The target is pyridoxamine 5'-phosphate oxidase: MPVKDFVNALARASEIRLTVIGRKSRRRISVPVWFALEDDTLYSLPVNGSDTQWYRNVLKNPSIEVRAGRHRVSVKAKPVTDRRKVRKVIELFRESYGASDVKRYYTKFDVAVAVPLSRARAVAARRRAGATGA

The starting design is a 66-residue minibinder: MKSLKEQASEAQRRREAADREALRKSGKAKEIEAEAKKLALQQGSIHPIETAMSIKDKLIEQLMKQ

The predicted pose of the binder on its target:
Amino acid sequence: MPVKDFVNALARASEIRLTVIGRKSRRRISVPVWFALEDDTLYSLPVNGSDTQWYRNVLKNPSIEVRAGRHRVSVKAKPVTDRRKVRKVIELFRESYGASDVKRYYTKFDVAVAVPLSRARAVAARRRAGATGA
Amino acid sequence: MKSLKEQASEAQRRREAADREALRKSGKAKEIEAEAKKLALQQGSIHPIETAMSIKDKLIEQLMKQ
């Protein structure tokens, strides 16, 4: 499956990029984020929790693009508001990035975002001008 | 499936731990943190914290290549 190539890219990626639609501007907004994997799901934590701009954009339009290296997938993201699930995601981040850095950068831990890779679809590599997404 | 995704997660954790240890040993942690924050603010992003985190990761990568 093309998604296996994306998962392999995550093993080598220093970061991933989320592309969301701005809820006011209606433009594509790309943001680098940290991530953690568990089973078939990629998780990200908004650094300011539910106050984070890209999180608010996902609430309005959950169809996002995720890039790791040269590989892109399109998927509907799922907000996570259940405290037990959010706590588990925080633990995954502490294991991946260290508790010190998680405490340093993250100001609020009330939500997470789940990206179920089983429902993701690979997106063709983009070229400068003339790239097709159709 | 579980082992492939677990391998990717494990590789990420090992890489991040190695980067943090190298940064600590270099004595440049505060300098790199400050530089990343400064560069992120210059970009004017609506996501300045995430931008600084990304720039810090790149600065650490550059340090590790020397």

The site spans several parts of the target. Binder helix 1 lies along target K4, V7 and A11 and reaches F35, L37 and Y97. Helix 3 and the loop before it cover target V31, P32, W34, V47 and W54, near the acidic E15, while helix 2 meets target R104 and Y105. All structures and binding effects here come from computation, not measurement. Each round makes one substitution in the template, the best binder so far.

Round 1. H to E at position 47 appears to impair predicted binding. In the loop, binder H47 rests against target V31 and W54 and hydrogen bonds to the W54 backbone. Glutamate keeps all this and adds a bond to the target Q53 backbone, so local contacts do not explain the drop. Farther away, binder R20 loses its bonds to target Y97 and D101. H47 stays.

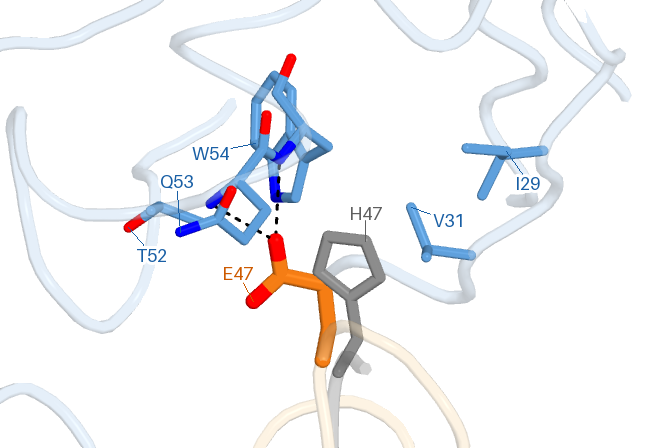
H to E at position 47, with the old side chain gray, the new one orange, and target residues including V31, Q53 and W54 blue. Only one of the repeated predictions is pictured each time, with dashes for its possible hydrogen bonds; some don't hold up in repeat predictions, and the text doesn't count them.

Round 2. For H to F at position 47, predicted binding is lower. Phenylalanine touches target I29 as well as V31 and W54, but its ring cannot supply the bond to the W54 backbone. Binder E50 also loses its bond to target W54, and binder R20 loses the same bonds as before. The added nonpolar contact apparently does not compensate, and the template is unchanged.

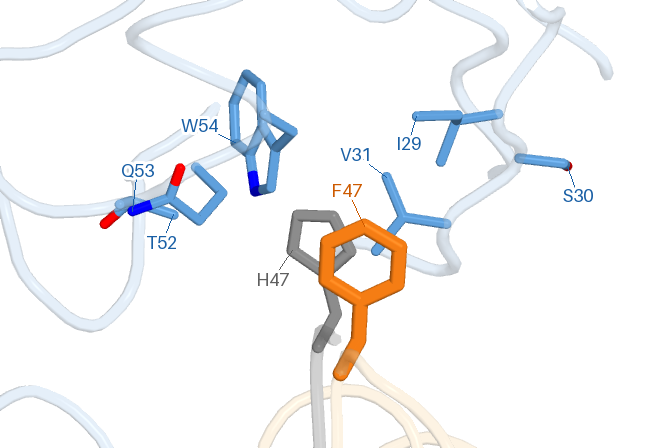
H to F at position 47, with target I29, V31 and W54.

Round 3, S to R at position 9. Predicted outcome: binder likely tighter than the template. Serine on helix 1 touches only target L37. Arginine keeps that contact, extends to target L92 and forms a salt bridge with E95. Its length and charge plausibly outweigh the loss of the bridge between binder R20 and target D101. R9 enters the template.

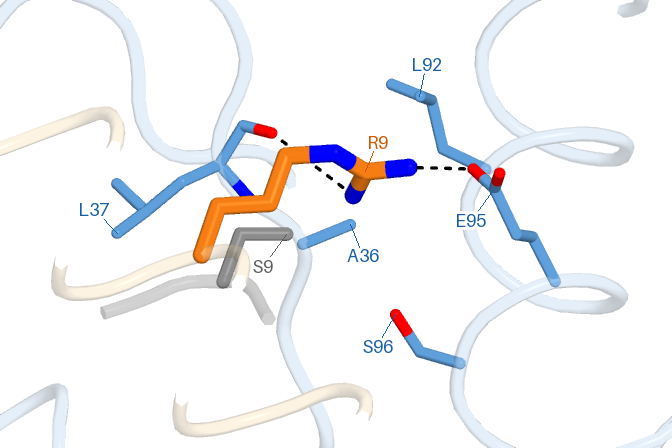
S to R at position 9, with target L37, L92 and E95.

Round 4. S to Y at position 54 appears to impair predicted binding severely. Binder S54, on helix 3, hydrogen bonds to target E15 and sits against P32. The variant cannot be placed reliably on the target, so its contacts are unknown, though the ring may be too large for this spot. Serine is retained.

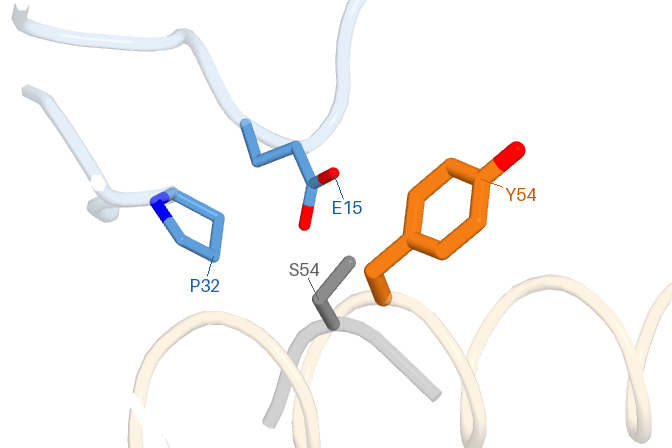
S to Y at position 54, overlaid on the template's pose beside target E15 and P32.

Round 5. For L to F at position 4, predicted binding is much lower. Binder L4, near the start of helix 1, nestles against target K4, V7 and N8. Phenylalanine finds no lasting contact, and packing farther along the helix is lost too. This suggests that leucine's branched shape matters beyond its hydrophobicity. L4 stays.

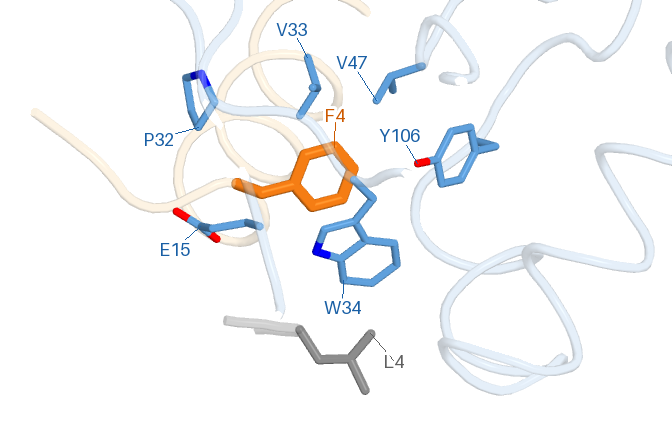
L to F at position 4, with the old binder overlaid on the new pose and target E15, P32, W34 and V47 drawn.

Round 6, R to N at position 9. Predicted outcome: binder likely far looser than the template. Asparagine still touches target L37 but gives up L92 and the E95 salt bridge, and helix 1 loses packing against target V7 and A11. Like serine, it is short and neutral, which supports a need for reach and positive charge here. R9 is kept.

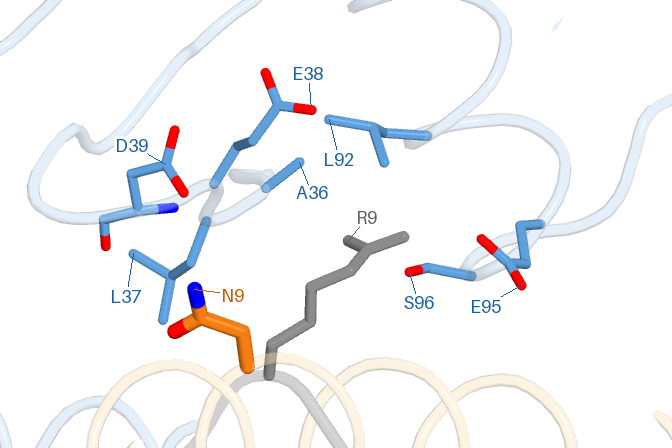
R to N at position 9, with target L37, L92 and E95.

Round 7. K to Y at position 5 appears to improve predicted binding. Binder K5 lies against target V7, D40 and L117 and forms a salt bridge with D40. Tyrosine gives up the bridge but keeps those neighbours and adds target D39. Elsewhere, binder E61 gains a hydrogen bond to target S14. A broad ring may cover this patch better than a flexible chain does. Y5 joins R9 in the template.

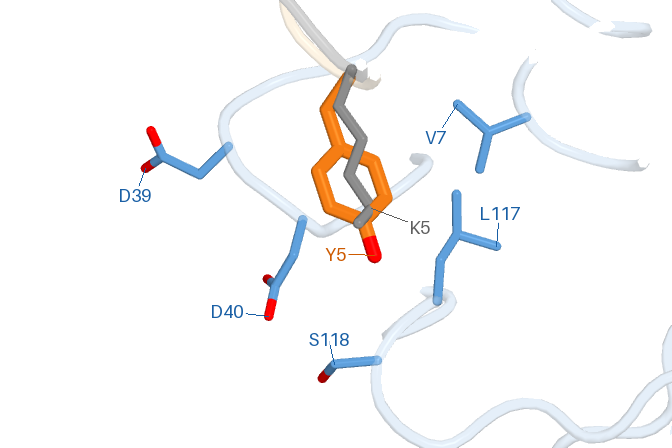
K to Y at position 5, with target V7, D39, D40 and L117.

Round 8. For R to F at position 15, predicted binding is steady. Binder R15 hydrogen bonds to the backbone of target A11 and A13 and leans on R12 and A13. Phenylalanine simply lies against target A13 and S14, while binder R9 gains contacts with target L92 and S96. Gains and losses may cancel, and R15 stays.

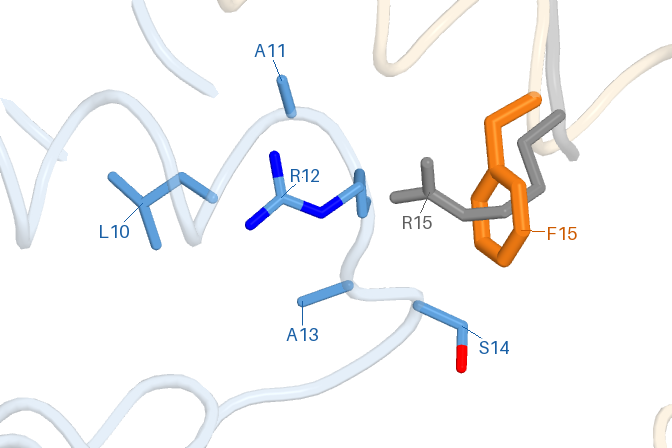
R to F at position 15, with target A11, R12, A13 and S14.

Round 9, R to Y at position 13. Predicted outcome: binder likely on par with the template. Both side chains rest on target E95 and S96, and tyrosine replaces the salt bridge to E95 with a hydrogen bond. Either kind of polar partner seems adequate here. The substitution is not carried forward.

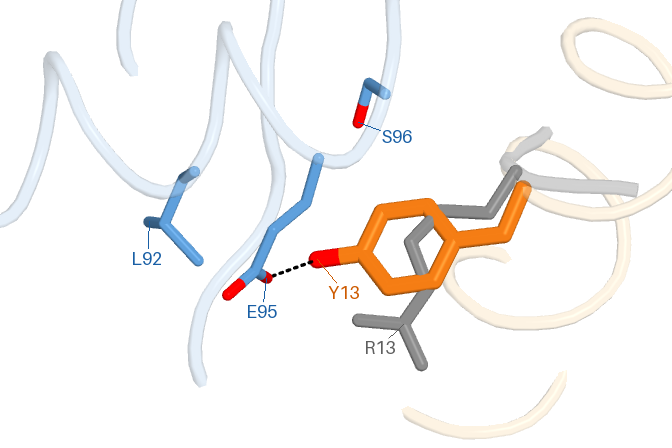
R to Y at position 13, with target L92, E95 and S96.

Round 10. S to D at position 54 appears to have no effect on predicted binding. Aspartate stays against target P32 and gains a salt bridge with target R17, but trades serine's hydrogen bond to target E15 for a close approach of like charges. These effects plausibly offset each other. With tyrosine in mind, small size seems the main requirement. S54 remains.

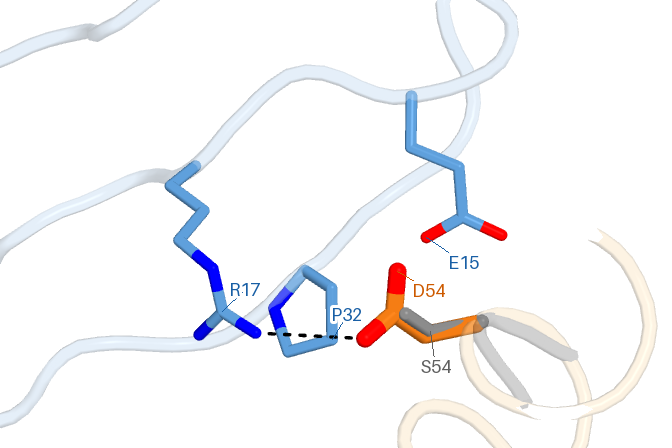
S to D at position 54, with target E15, R17 and P32.

Round 11. For Q to S at position 12, predicted binding is much lower. Binder Q12 lies against target F35 and hydrogen bonds to its backbone and to target Y97. Serine only grazes target A11 and R12, and the binder shifts, with its L4 leaving target K4 and V7. The long amide side chain probably holds helix 1 in register, and it is kept.

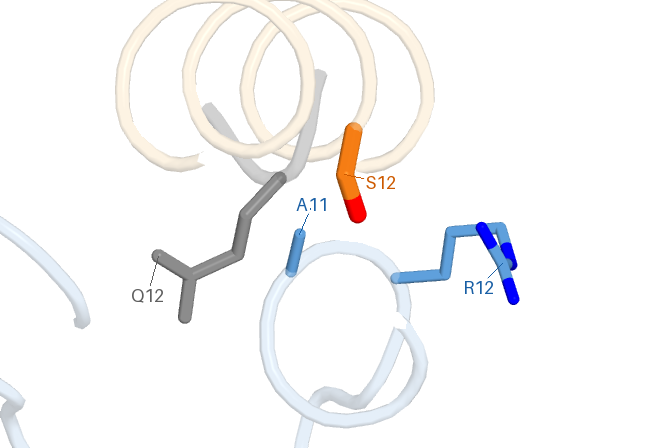
Q to S at position 12, with the old binder overlaid on the new pose beside target A11 and R12.

Round 12, E to Q at position 33. Predicted outcome: binder likely level with the template. On helix 2, binder E33 forms a salt bridge with target R104 and a hydrogen bond with Y105. Glutamine lets go of Y105 but holds R104 through a hydrogen bond, so the charge seems dispensable. The template keeps E33.

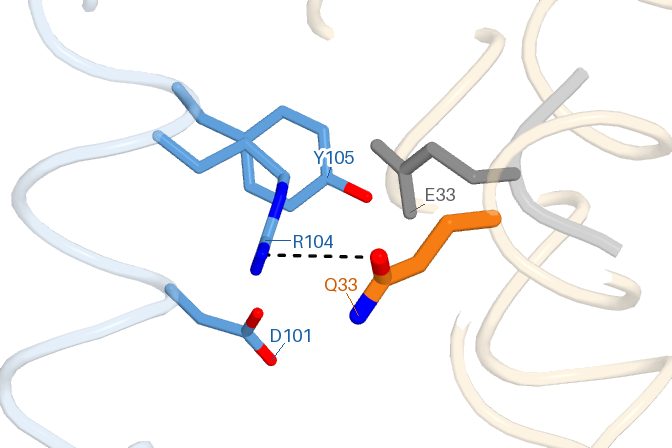
E to Q at position 33, with target D101, R104 and Y105.

Round 13. I to M at position 46 appears to leave predicted binding unchanged. This loop isoleucine only brushes target Q53, and methionine has no consistent partner. The position probably contributes little to the interface, and I46 stays.

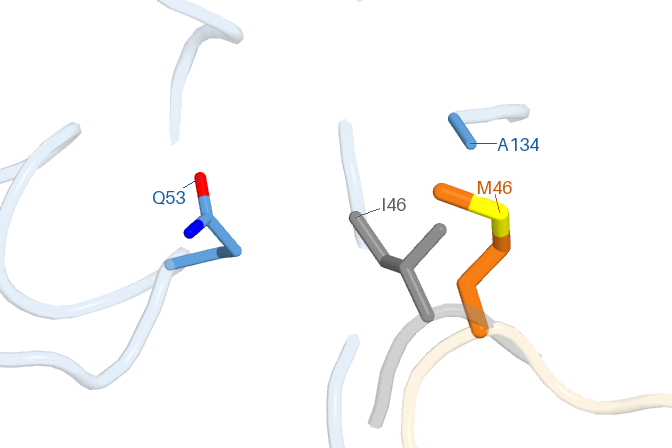
I to M at position 46, with target Q53 and A134.

Round 14. For H to P at position 47, predicted binding is much lower. Binder H47 touches target V31, Q53 and W54 and bonds to the W54 backbone, whereas the variant yields no trustworthy placement. Proline cannot donate a hydrogen bond and restricts the backbone, so it may distort the loop. Histidine is retained.

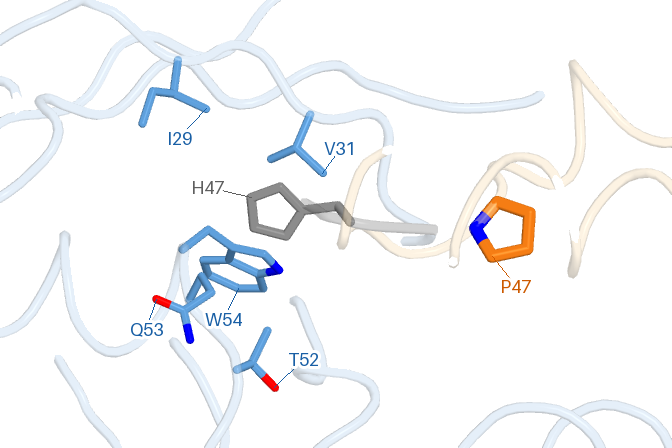
H to P at position 47, overlaid on the template's pose beside target V31, Q53 and W54.

Round 15, E to F at position 16. Predicted outcome: binder likely looser than the template. Binder E16 touches target Y97, and phenylalanine adds S14 and S96. However, nearby binder R20 loses its bond to the target S96 backbone and its contact with G98, and binder H47 loses its bond to target W54. The ring may gain its contacts at the expense of others. E16 stays.

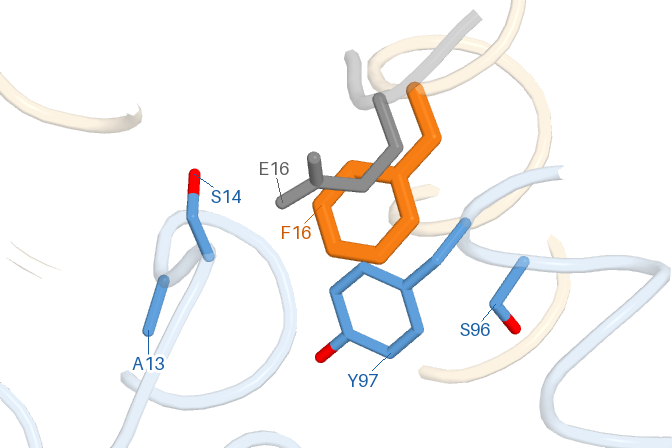
E to F at position 16, with target S14, S96 and Y97.

Round 16. A to Q at position 8 appears to impair predicted binding. Binder A8 fits against target A11, which glutamine hardly contacts despite its size. Binder R9 also leaves target L37, and binder R15 loses its bond to the target A11 backbone. The helices probably approach too closely here for a long side chain, so alanine is kept.

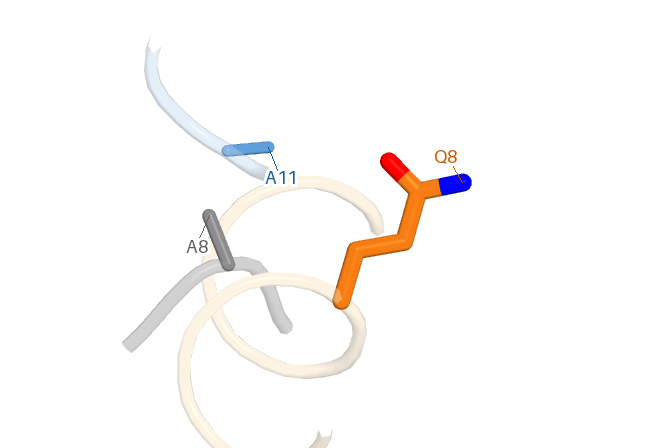
A to Q at position 8, with the old binder overlaid on the new pose beside target A11.

Round 17. For D to N at position 57, predicted binding is higher. Binder D57, on helix 3, hydrogen bonds to target W34 but holds its negative charge near target E15. Neutral asparagine, of similar size, bonds to E15 in place of W34. Turning repulsion into a hydrogen bond is the likely benefit, although binder R9 also gains contacts with target L92 and S96. N57 joins Y5 and R9 in the template.

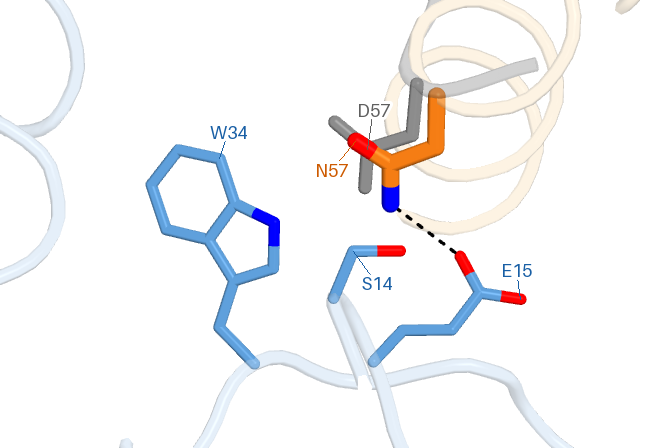
D to N at position 57, with target S14, E15 and W34.

Round 18, E to Q at position 50. Predicted outcome: binder likely on par with the template. Binder E50 lies across target V31, P32 and V47, and glutamine keeps V31 and V47. These partners are nonpolar, which may be why removing the charge matters little. E50 remains.

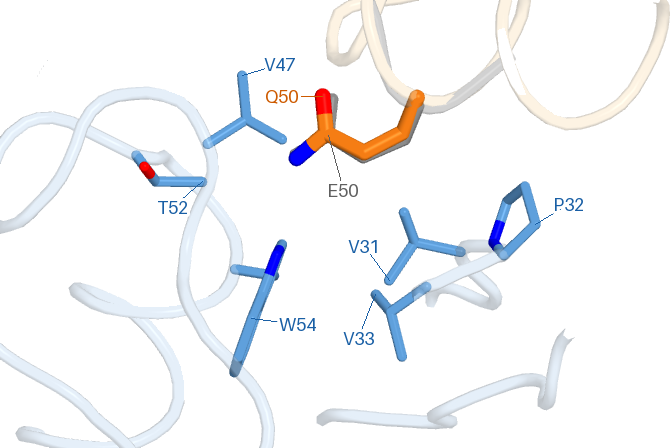
E to Q at position 50, with target V31, P32 and V47.

Round 19. M to G at position 53 appears to impair predicted binding severely. Binder M53 sits among the aromatic rings of target W34, Y105 and Y106. Glycine has only marginal contact with W34 and Y105, probably leaving a gap, and its flexibility may also weaken helix 3. M53 stays.

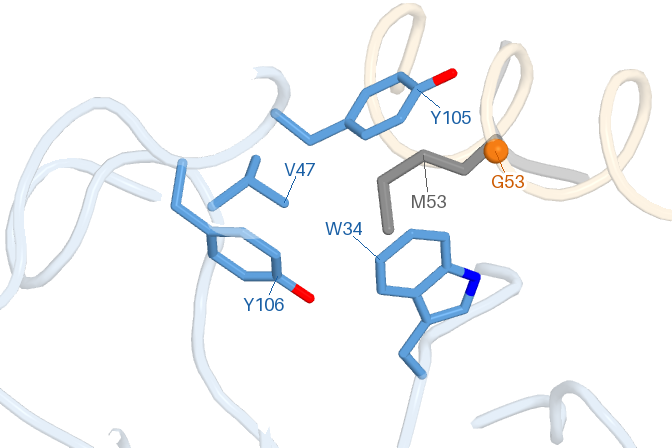
M to G at position 53, with target W34, V47, Y105 and Y106.

The best design of the series carries Y5, R9 and N57 and is predicted to bind far better than the start: MKSLYEQAREAQRRREAADREALRKSGKAKEIEAEAKKLALQQGSIHPIETAMSIKNKLIEQLMKQ

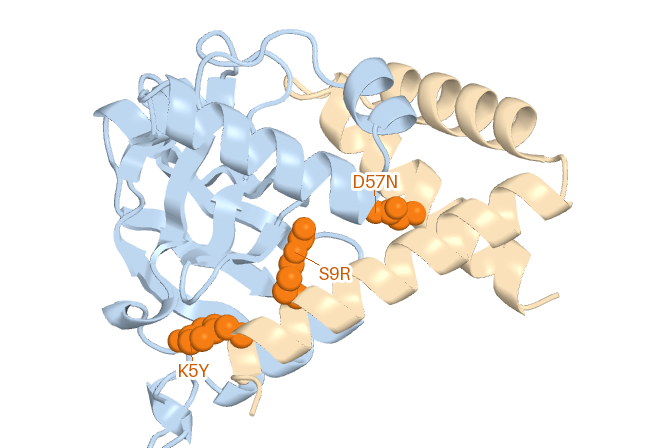
The whole final complex, with the target pale blue, the binder pale orange and the side chains that differ from the start as orange spheres.

On binder helix 1, the predictions favor leucine at position 4 against the target's first helix, tyrosine at 5 over target V7, D39, D40 and L117, and a small residue at 8 facing target A11. Position 9 does best with a long, positive side chain that reaches target E95, and position 12 with glutamine bonding to target F35 and Y97. In the loop and helix 3, they favor histidine at 47 beside target W54, a sizeable nonpolar residue such as methionine at 53 among the target's aromatic rings, a small polar residue at 54, and a neutral amide at 57 next to target E15. Binder positions 13, 15, 33, 46 and 50 tolerate the substitutions tried.

The predictions argue against aromatic rings at binder positions 4, 16 and 54, a long side chain at 8, shortening 9, 12 or 53, replacing H47 with glutamate, phenylalanine or proline, and leaving a negative charge at 57.